The target was the small ribosomal subunit protein bS6 from Nitrospirales.

Target sequence: MNQEEIRMYELVVILRHSLGDPEIQQFIDDYTVRIEQSGSIVIKVDNWGKRKLAYEIKGERKGTYLCFNFQGKGAVIQPLENANRINDVILKSMIIRVEKIASDTVAGNEVEERESAVV

Starting nanobody, numbered sequentially along the chain: DVQLVESGGGLVQAGGSLRLSCAASGFTVGDAYMYWGRQAPGKGREWVSGISPGRGKKAYASSVKGRFTISRDNAKNTLYLQMNNLKPEDTALYYCVKRDDIYSDDGSTVWFIYYWGQGTQVTVSS

Folding the sequences together gives this model.
Amino acid sequence: MNQEEIRMYELVVILRHSLGDPEIQQFIDDYTVRIEQSGSIVIKVDNWGKRKLAYEIKGERKGTYLCFNFQGKGAVIQPLENANRINDVILKSMIIRVEKIASDTVAGNEVEERESAVV
Amino acid sequence: DVQLVESGGGLVQAGGSLRLSCAASGFTVGDAYMYWGRQAPGKGREWVSGISPGRGKKAYASSVKGRFTISRDNAKNTLYLQMNNLKPEDTALYYCVKRDDIYSDDGSTVWFIYYWGQGTQVTVSS
């Protein structure tokens, strides 16, 4: 049995403020697929809205803040960060590991099992 | 009640073809994000293909692009996966998956709830 643990992550992505609501929705849809292609499960997405940046990034002083909460293996993190770095609509991204998002993340027919029995 | 019933799996020779079906009830397939996933023996779950609601934008994992085609028939409320040029590494239990998007009252947060079928086995012999 693979010993790599499933962990919970928060990914904050700041998008160029020039993206309108349809483009933001398209980004959410496409990026969710990118996360899932790594074998991860997206739990929720928060749109925190357009906000002023603390400093100018890529010529912009405002951006749309999104937060993706997902569960997956740690091996998915660096490929996501690398892809984000070269994505023209992403001003900045940041991924942190969290302990747990919610116990109801297994609501519905989610089939991914915890590895507690490996210990 | 959401129900997803996969069929069309079986044993096939390498290079062969199969078409998987997912009969859905309790919702309209054209109104939901629908996916195919698979799990090979001893491996984790792999996303295979997806189709968006409405316009039906399709996406594929790189390992199957050009060989597999996702489609749906809204009149029959059925999702399909046409699998061509099958390889032994395509051997897996294949799942039909529906994603529900649950929005908060102000629309700022969406939660994703996933419904999975029981799966249909595909075995590709060399």

All structures and binding effects here were computed rather than measured, and may be mistaken.

## Mutant 1: F112N

F112, in the binder's CDR3, packed against target T32, V42, I43 and V45 and shared a backbone hydrogen bond with I43. With asparagine in its place, the mutant was predicted to bind far worse than the starting design and had no reliable pose. A small polar amide was probably a poor cover for this largely hydrophobic patch.

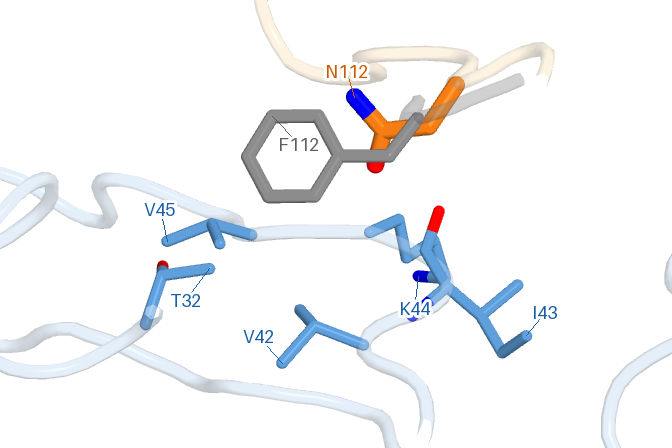
F112N is set on the earlier pose near target T32, V42, I43 and V45, with the old side chain gray, the new one orange and target residues blue. Only one of the repeated predictions is pictured each time, with dashes for its possible hydrogen bonds; some don't hold up in repeat predictions, and the text doesn't count them.

## Mutant 2: V110H and Y114F

Two CDR3 substitutions came together. V110 packed on target V45, and their backbones were hydrogen bonded. Y114 lay against target I41 and hydrogen bonded to the backbone of V42. The double mutant underperformed badly in silico, with no dependable placement. Histidine may have fitted poorly against V45, and phenylalanine has no polar group to offer V42, but their effects could not be separated.

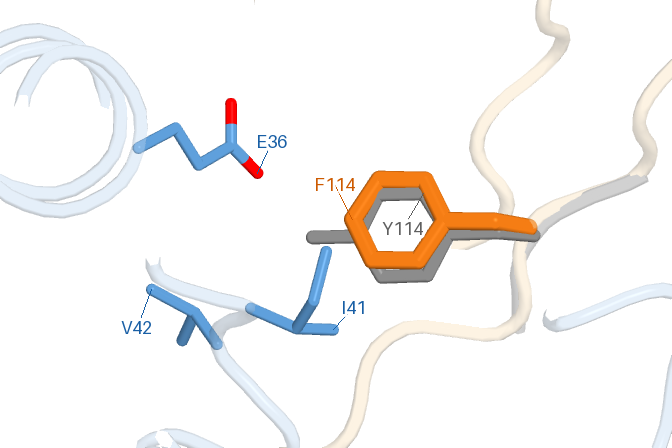
Y114F is set on the earlier pose near target E36, I41 and V42.

## Mutant 3: F112W

Tryptophan replaced the binder's F112 at the patch formed by target T32, V42, I43 and V45. The modelled interaction got much weaker, and no convincing complex emerged. Together with F112N, this suggested that the site needed both hydrophobicity and the right size, with the larger indole ring fitting poorly.

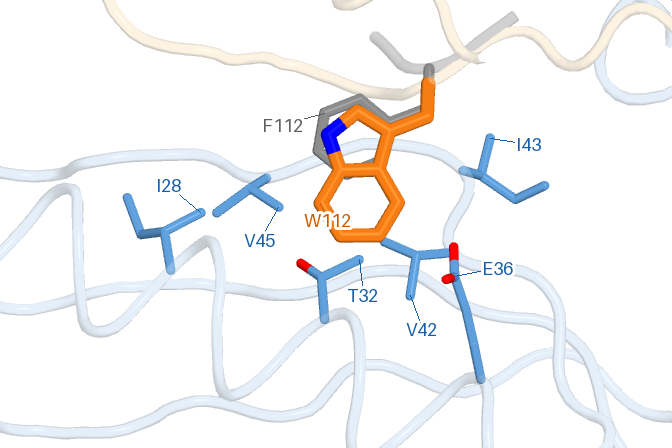
F112W is set on the earlier pose near target T32, V42, I43 and V45.

## Mutant 4: Y114H

The binder's Y114, which packed on target I41 and hydrogen bonded to the V42 backbone, became histidine. This mutant was far superior by the score and became the current lead.

H114 kept both interactions, while the pose shifted and binder Y35 in CDR1 lost its packing and hydrogen bond with target E36. A shorter ring that could still hydrogen bond may have let the loop settle more comfortably, although the contacts alone did not explain the gain.

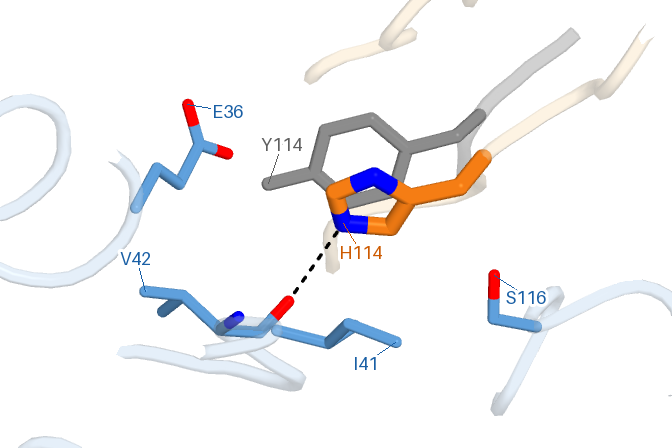
Y114H is shown with target E36, I41 and V42.

## Mutant 5: V110L

Leucine was substituted for binder V110, the packing and backbone partner of target V45. The result was a much poorer predicted binder than the current lead, and its pose was uncertain. Valine branches at the beta carbon and favors an extended backbone, which suits pairing with a target strand. Leucine, like the histidine tried earlier, is larger and lacks that branch, and either difference may have mattered.

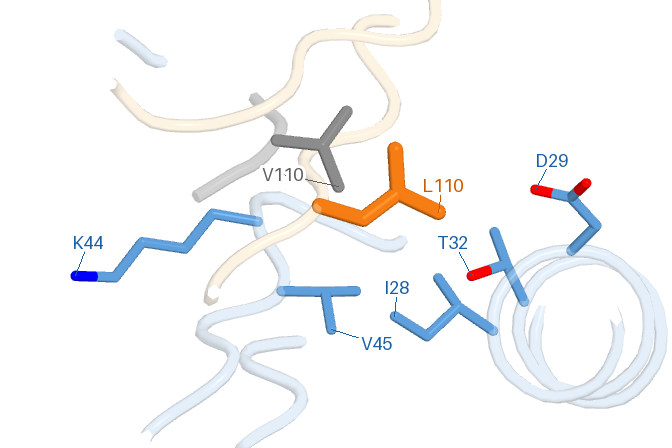
V110L is set on the earlier pose near target T32, K44 and V45.

## Mutant 6: T109S

In the current lead, CDR3 residue T109 packed on target K44 and hydrogen bonded to D46. Changing it to serine made the mutant far inferior by the score. S109 kept the bond to D46 but lost the K44 packing, and in the shifted pose binder W111 picked up target I43. The hydroxyl alone seemed insufficient: threonine's methyl group probably supplied packing and helped keep the backbone extended.

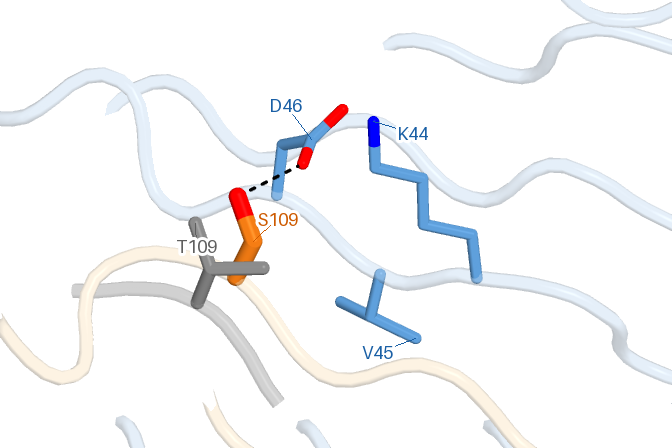
T109S is shown with target K44, V45 and D46.

## Mutant 7: S108G

S108 in CDR3, whose backbone hydrogen bonded to that of target N47, became glycine. Predicted binding was much worse, and the nanobody could not be placed with confidence. Glycine can make the same backbone bond in principle, so its extra flexibility may have loosened this end of the pairing.

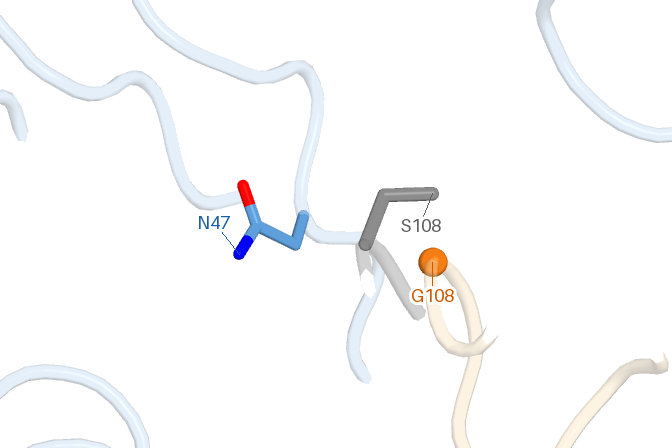
S108G is shown with target N47.

## Mutant 8: T109A

Alanine took the place of binder T109, which engaged target K44 and D46. The mutant underperformed the current lead by a wide margin in silico and gave no trustworthy pose. Alanine lacks both the hydroxyl and the branch. Since serine had also fared poorly, the position appeared to need threonine's combination of the two.

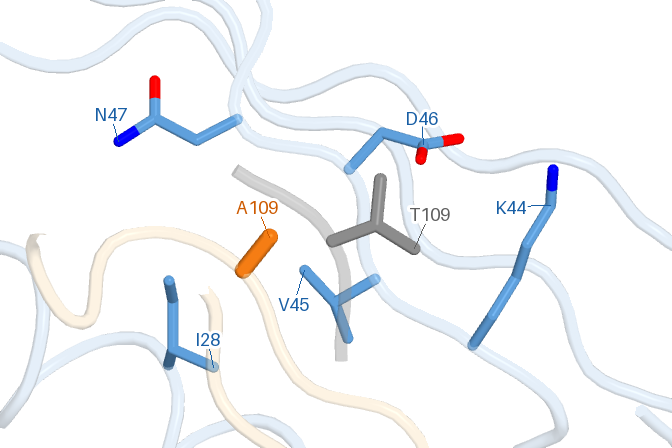
T109A is set on the earlier pose near target K44, V45 and D46.

## Mutant 9: W111Y

CDR3 residue W111, which packed on target K44 and V119, became tyrosine. The modelled interaction was essentially unchanged, and the current lead kept its tryptophan.

Y111 still lay against K44 but no longer met V119. As the pose shifted, binder H114 gained a backbone hydrogen bond with target G108, and binder Y115 packed on target G108 and N109. Either aromatic ring could apparently cover the hydrocarbon part of the lysine side chain.

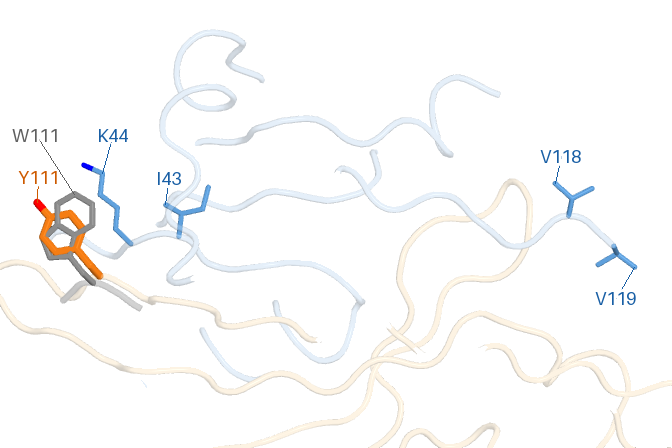
W111Y is shown with target I43, K44, V118 and V119.

## Mutant 10: Y35N and I113F

Binder Y35 in CDR1 had no persistent target contact by this stage, and I113 in CDR3 only grazed target A117 and V118. With asparagine and phenylalanine at these respective positions, the mutant was predicted to bind far worse and lacked a reliable pose. Such sparse contacts did not account for the drop. Either substitution might have disturbed the nanobody's own packing, but neither was tested alone.

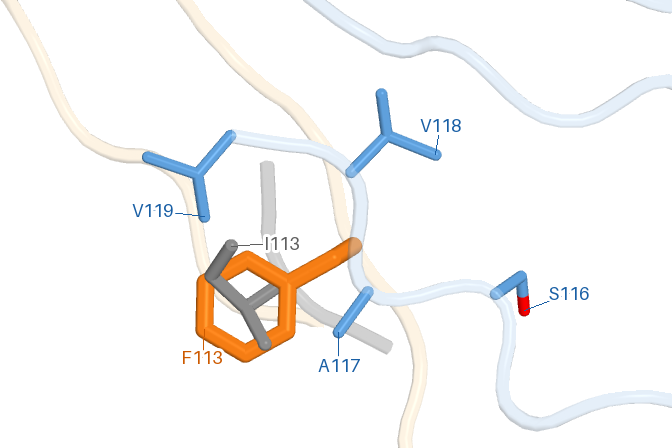
I113F is set on the earlier pose near target S116, A117, V118 and V119.

## Mutant 11: R99W

R99, at the base of CDR3, packed against E36 on a target helix and formed a salt bridge with it. Tryptophan here made a far poorer predicted binder, with no well-defined complex. The substitution removed the glutamate's charged partner and introduced a rigid, bulky ring, and both changes probably counted against it.

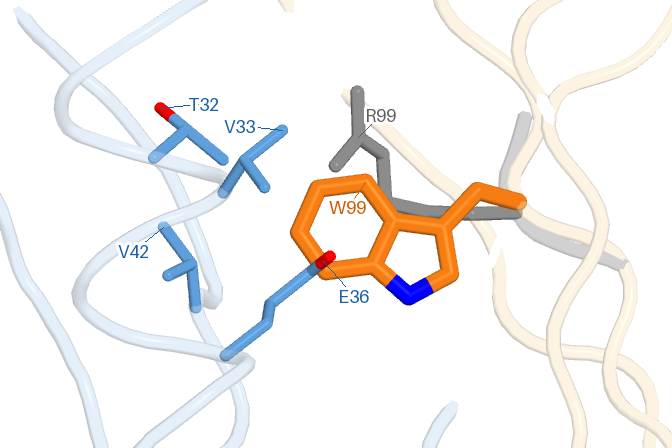
R99W is set on the earlier pose near target T32, V33, E36 and V42.

## Mutant 12: Y103G

CDR3 residue Y103 hydrogen bonded to Q25 on a target helix. When it became glycine, the modelled interaction weakened sharply and the pose became uncertain. Glycine has no side chain to reach Q25, and losing the ring may also have left the long loop less well supported.

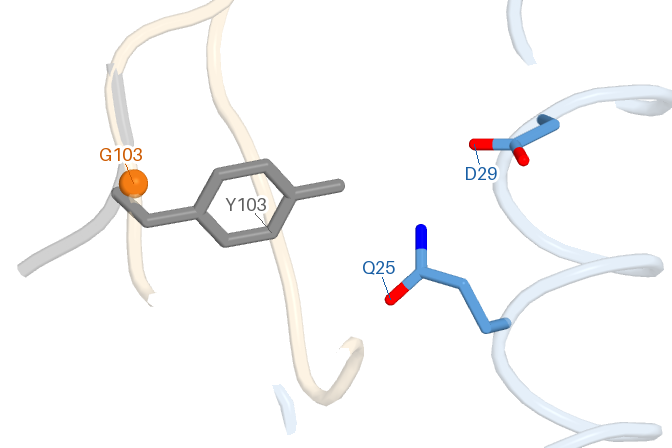
Y103G is set on the earlier pose near target Q25 and D29.

## Mutant 13: Y33F

Binder Y33 in CDR1 only brushed target E36, and phenylalanine removed its hydroxyl. The mutant was inferior by the score, though less drastically than those that lost their pose. F33 lightly touched target D29 instead. The pose moved, binder W111 gained packing on target I43, and binder H114 lost its hydrogen bond to the target V42 backbone. The cost may therefore have been indirect, arising from how CDR3 was seated.

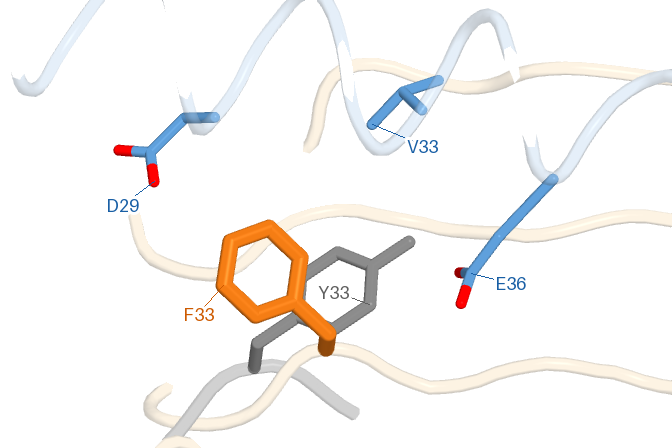
Y33F is shown with target D29, V33 and E36.

## Mutant 14: S108L

Leucine replaced binder S108, the backbone partner of target N47. This mutant underperformed heavily in silico, and no credible pose was found. The large side chain may have crowded the end of the pairing. With glycine also disfavored, the position seemed to suit a small polar side chain that still restrained the backbone.

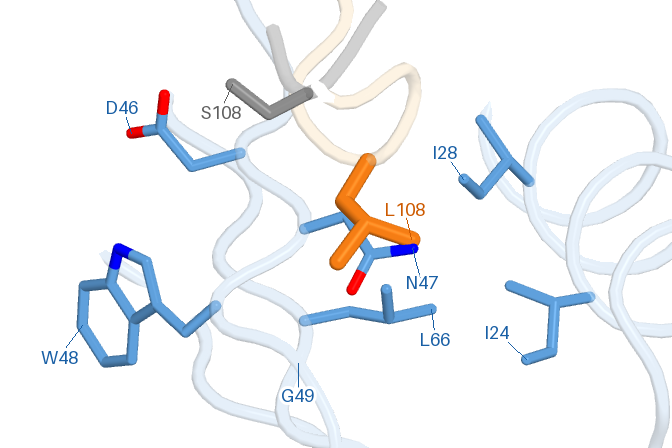
S108L is set on the earlier pose near target D46, N47, W48 and G49.

## Mutant 15: Y115N

Y115, at the end of the binder's CDR3, made no lasting contact with the target and was changed to asparagine. The mutant was predicted to bind better and became the current lead, carrying Y114H with it. N115 made no lasting contact either, so the interface offered no direct explanation. An effect on loop conformation was one possibility.

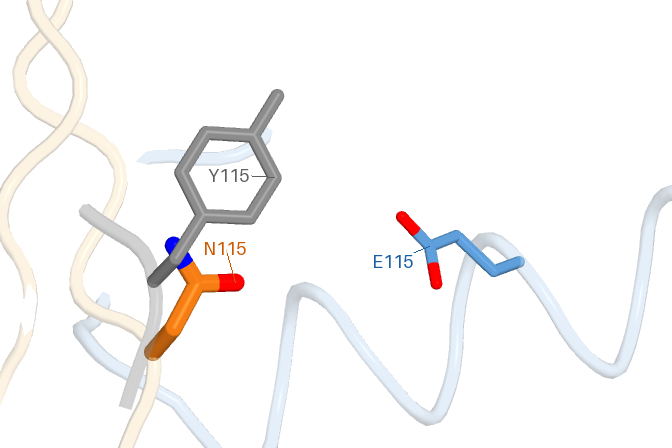
Y115N is shown with target E115.

## Mutant 16: I102V and I113K

Both substitutions lay in CDR3, where I102 had no consistent target contact and I113 only grazed target V111. The double mutant outperformed the current lead in silico, and both changes were kept. Neither V102 nor K113 held a steady contact with the target. Reducing exposed hydrophobic surface might have helped, but the contacts gave no reason, and neither substitution could be credited alone.

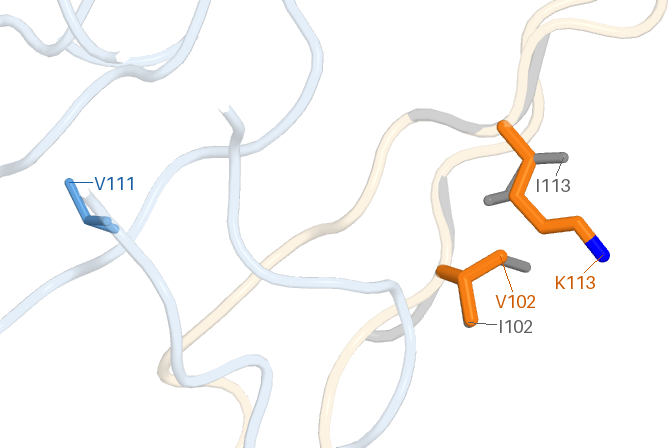
I113K and I102V are shown with target V111.

## The design and its target

The best design overall carried I102V, I113K, Y114H and Y115N. It was a far better predicted binder than the start, with a confidently modelled interface.

Final sequence: DVQLVESGGGLVQAGGSLRLSCAASGFTVGDAYMYWGRQAPGKGREWVSGISPGRGKKAYASSVKGRFTISRDNAKNTLYLQMNNLKPEDTALYYCVKRDDVYSDDGSTVWFKHNWGQGTQVTVSS

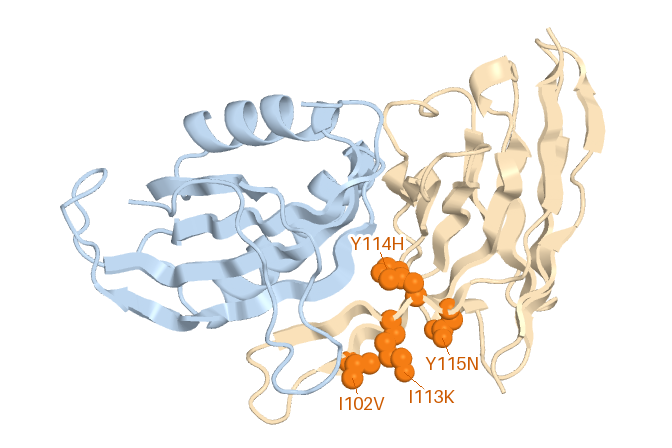
The whole final complex is shown with the target pale blue, the binder pale orange and the side chains that differ from the start as orange spheres.

The predictions favored an extended CDR3 running along the target strand from I41 to N47, with binder S108, V110 and F112 bonded backbone to backbone with target N47, V45 and I43. The preferred side chains were serine at binder position 108, threonine at 109 for target K44 and D46, and compact valine at 110 against target V45. Tryptophan or tyrosine at 111 covered target K44, while phenylalanine at 112 suited the patch of target T32, V42, I43 and V45. At 114, histidine was preferred to tyrosine against target I41 and the V42 backbone.

Beyond the strand, the predictions favored keeping binder R99 opposite target E36, along with the tyrosines at 33 and 103, although the Y103 bond to target Q25 was not among the final contacts. The binder's framework also took part, with E46 against target G39, W47 against E36, Q37 and G39, and S62 bonded to the Q37 backbone, but these positions were not varied.

The changes to avoid, by these predictions, were added bulk at binder positions 108, 110 or 112, glycine at 103 or 108, trimming T109, a small polar residue at 112, and trading the charge at 99 for a large ring. The accepted smaller or more polar residues at 102, 113 and 115 all lay where the binder had little or no contact with the target.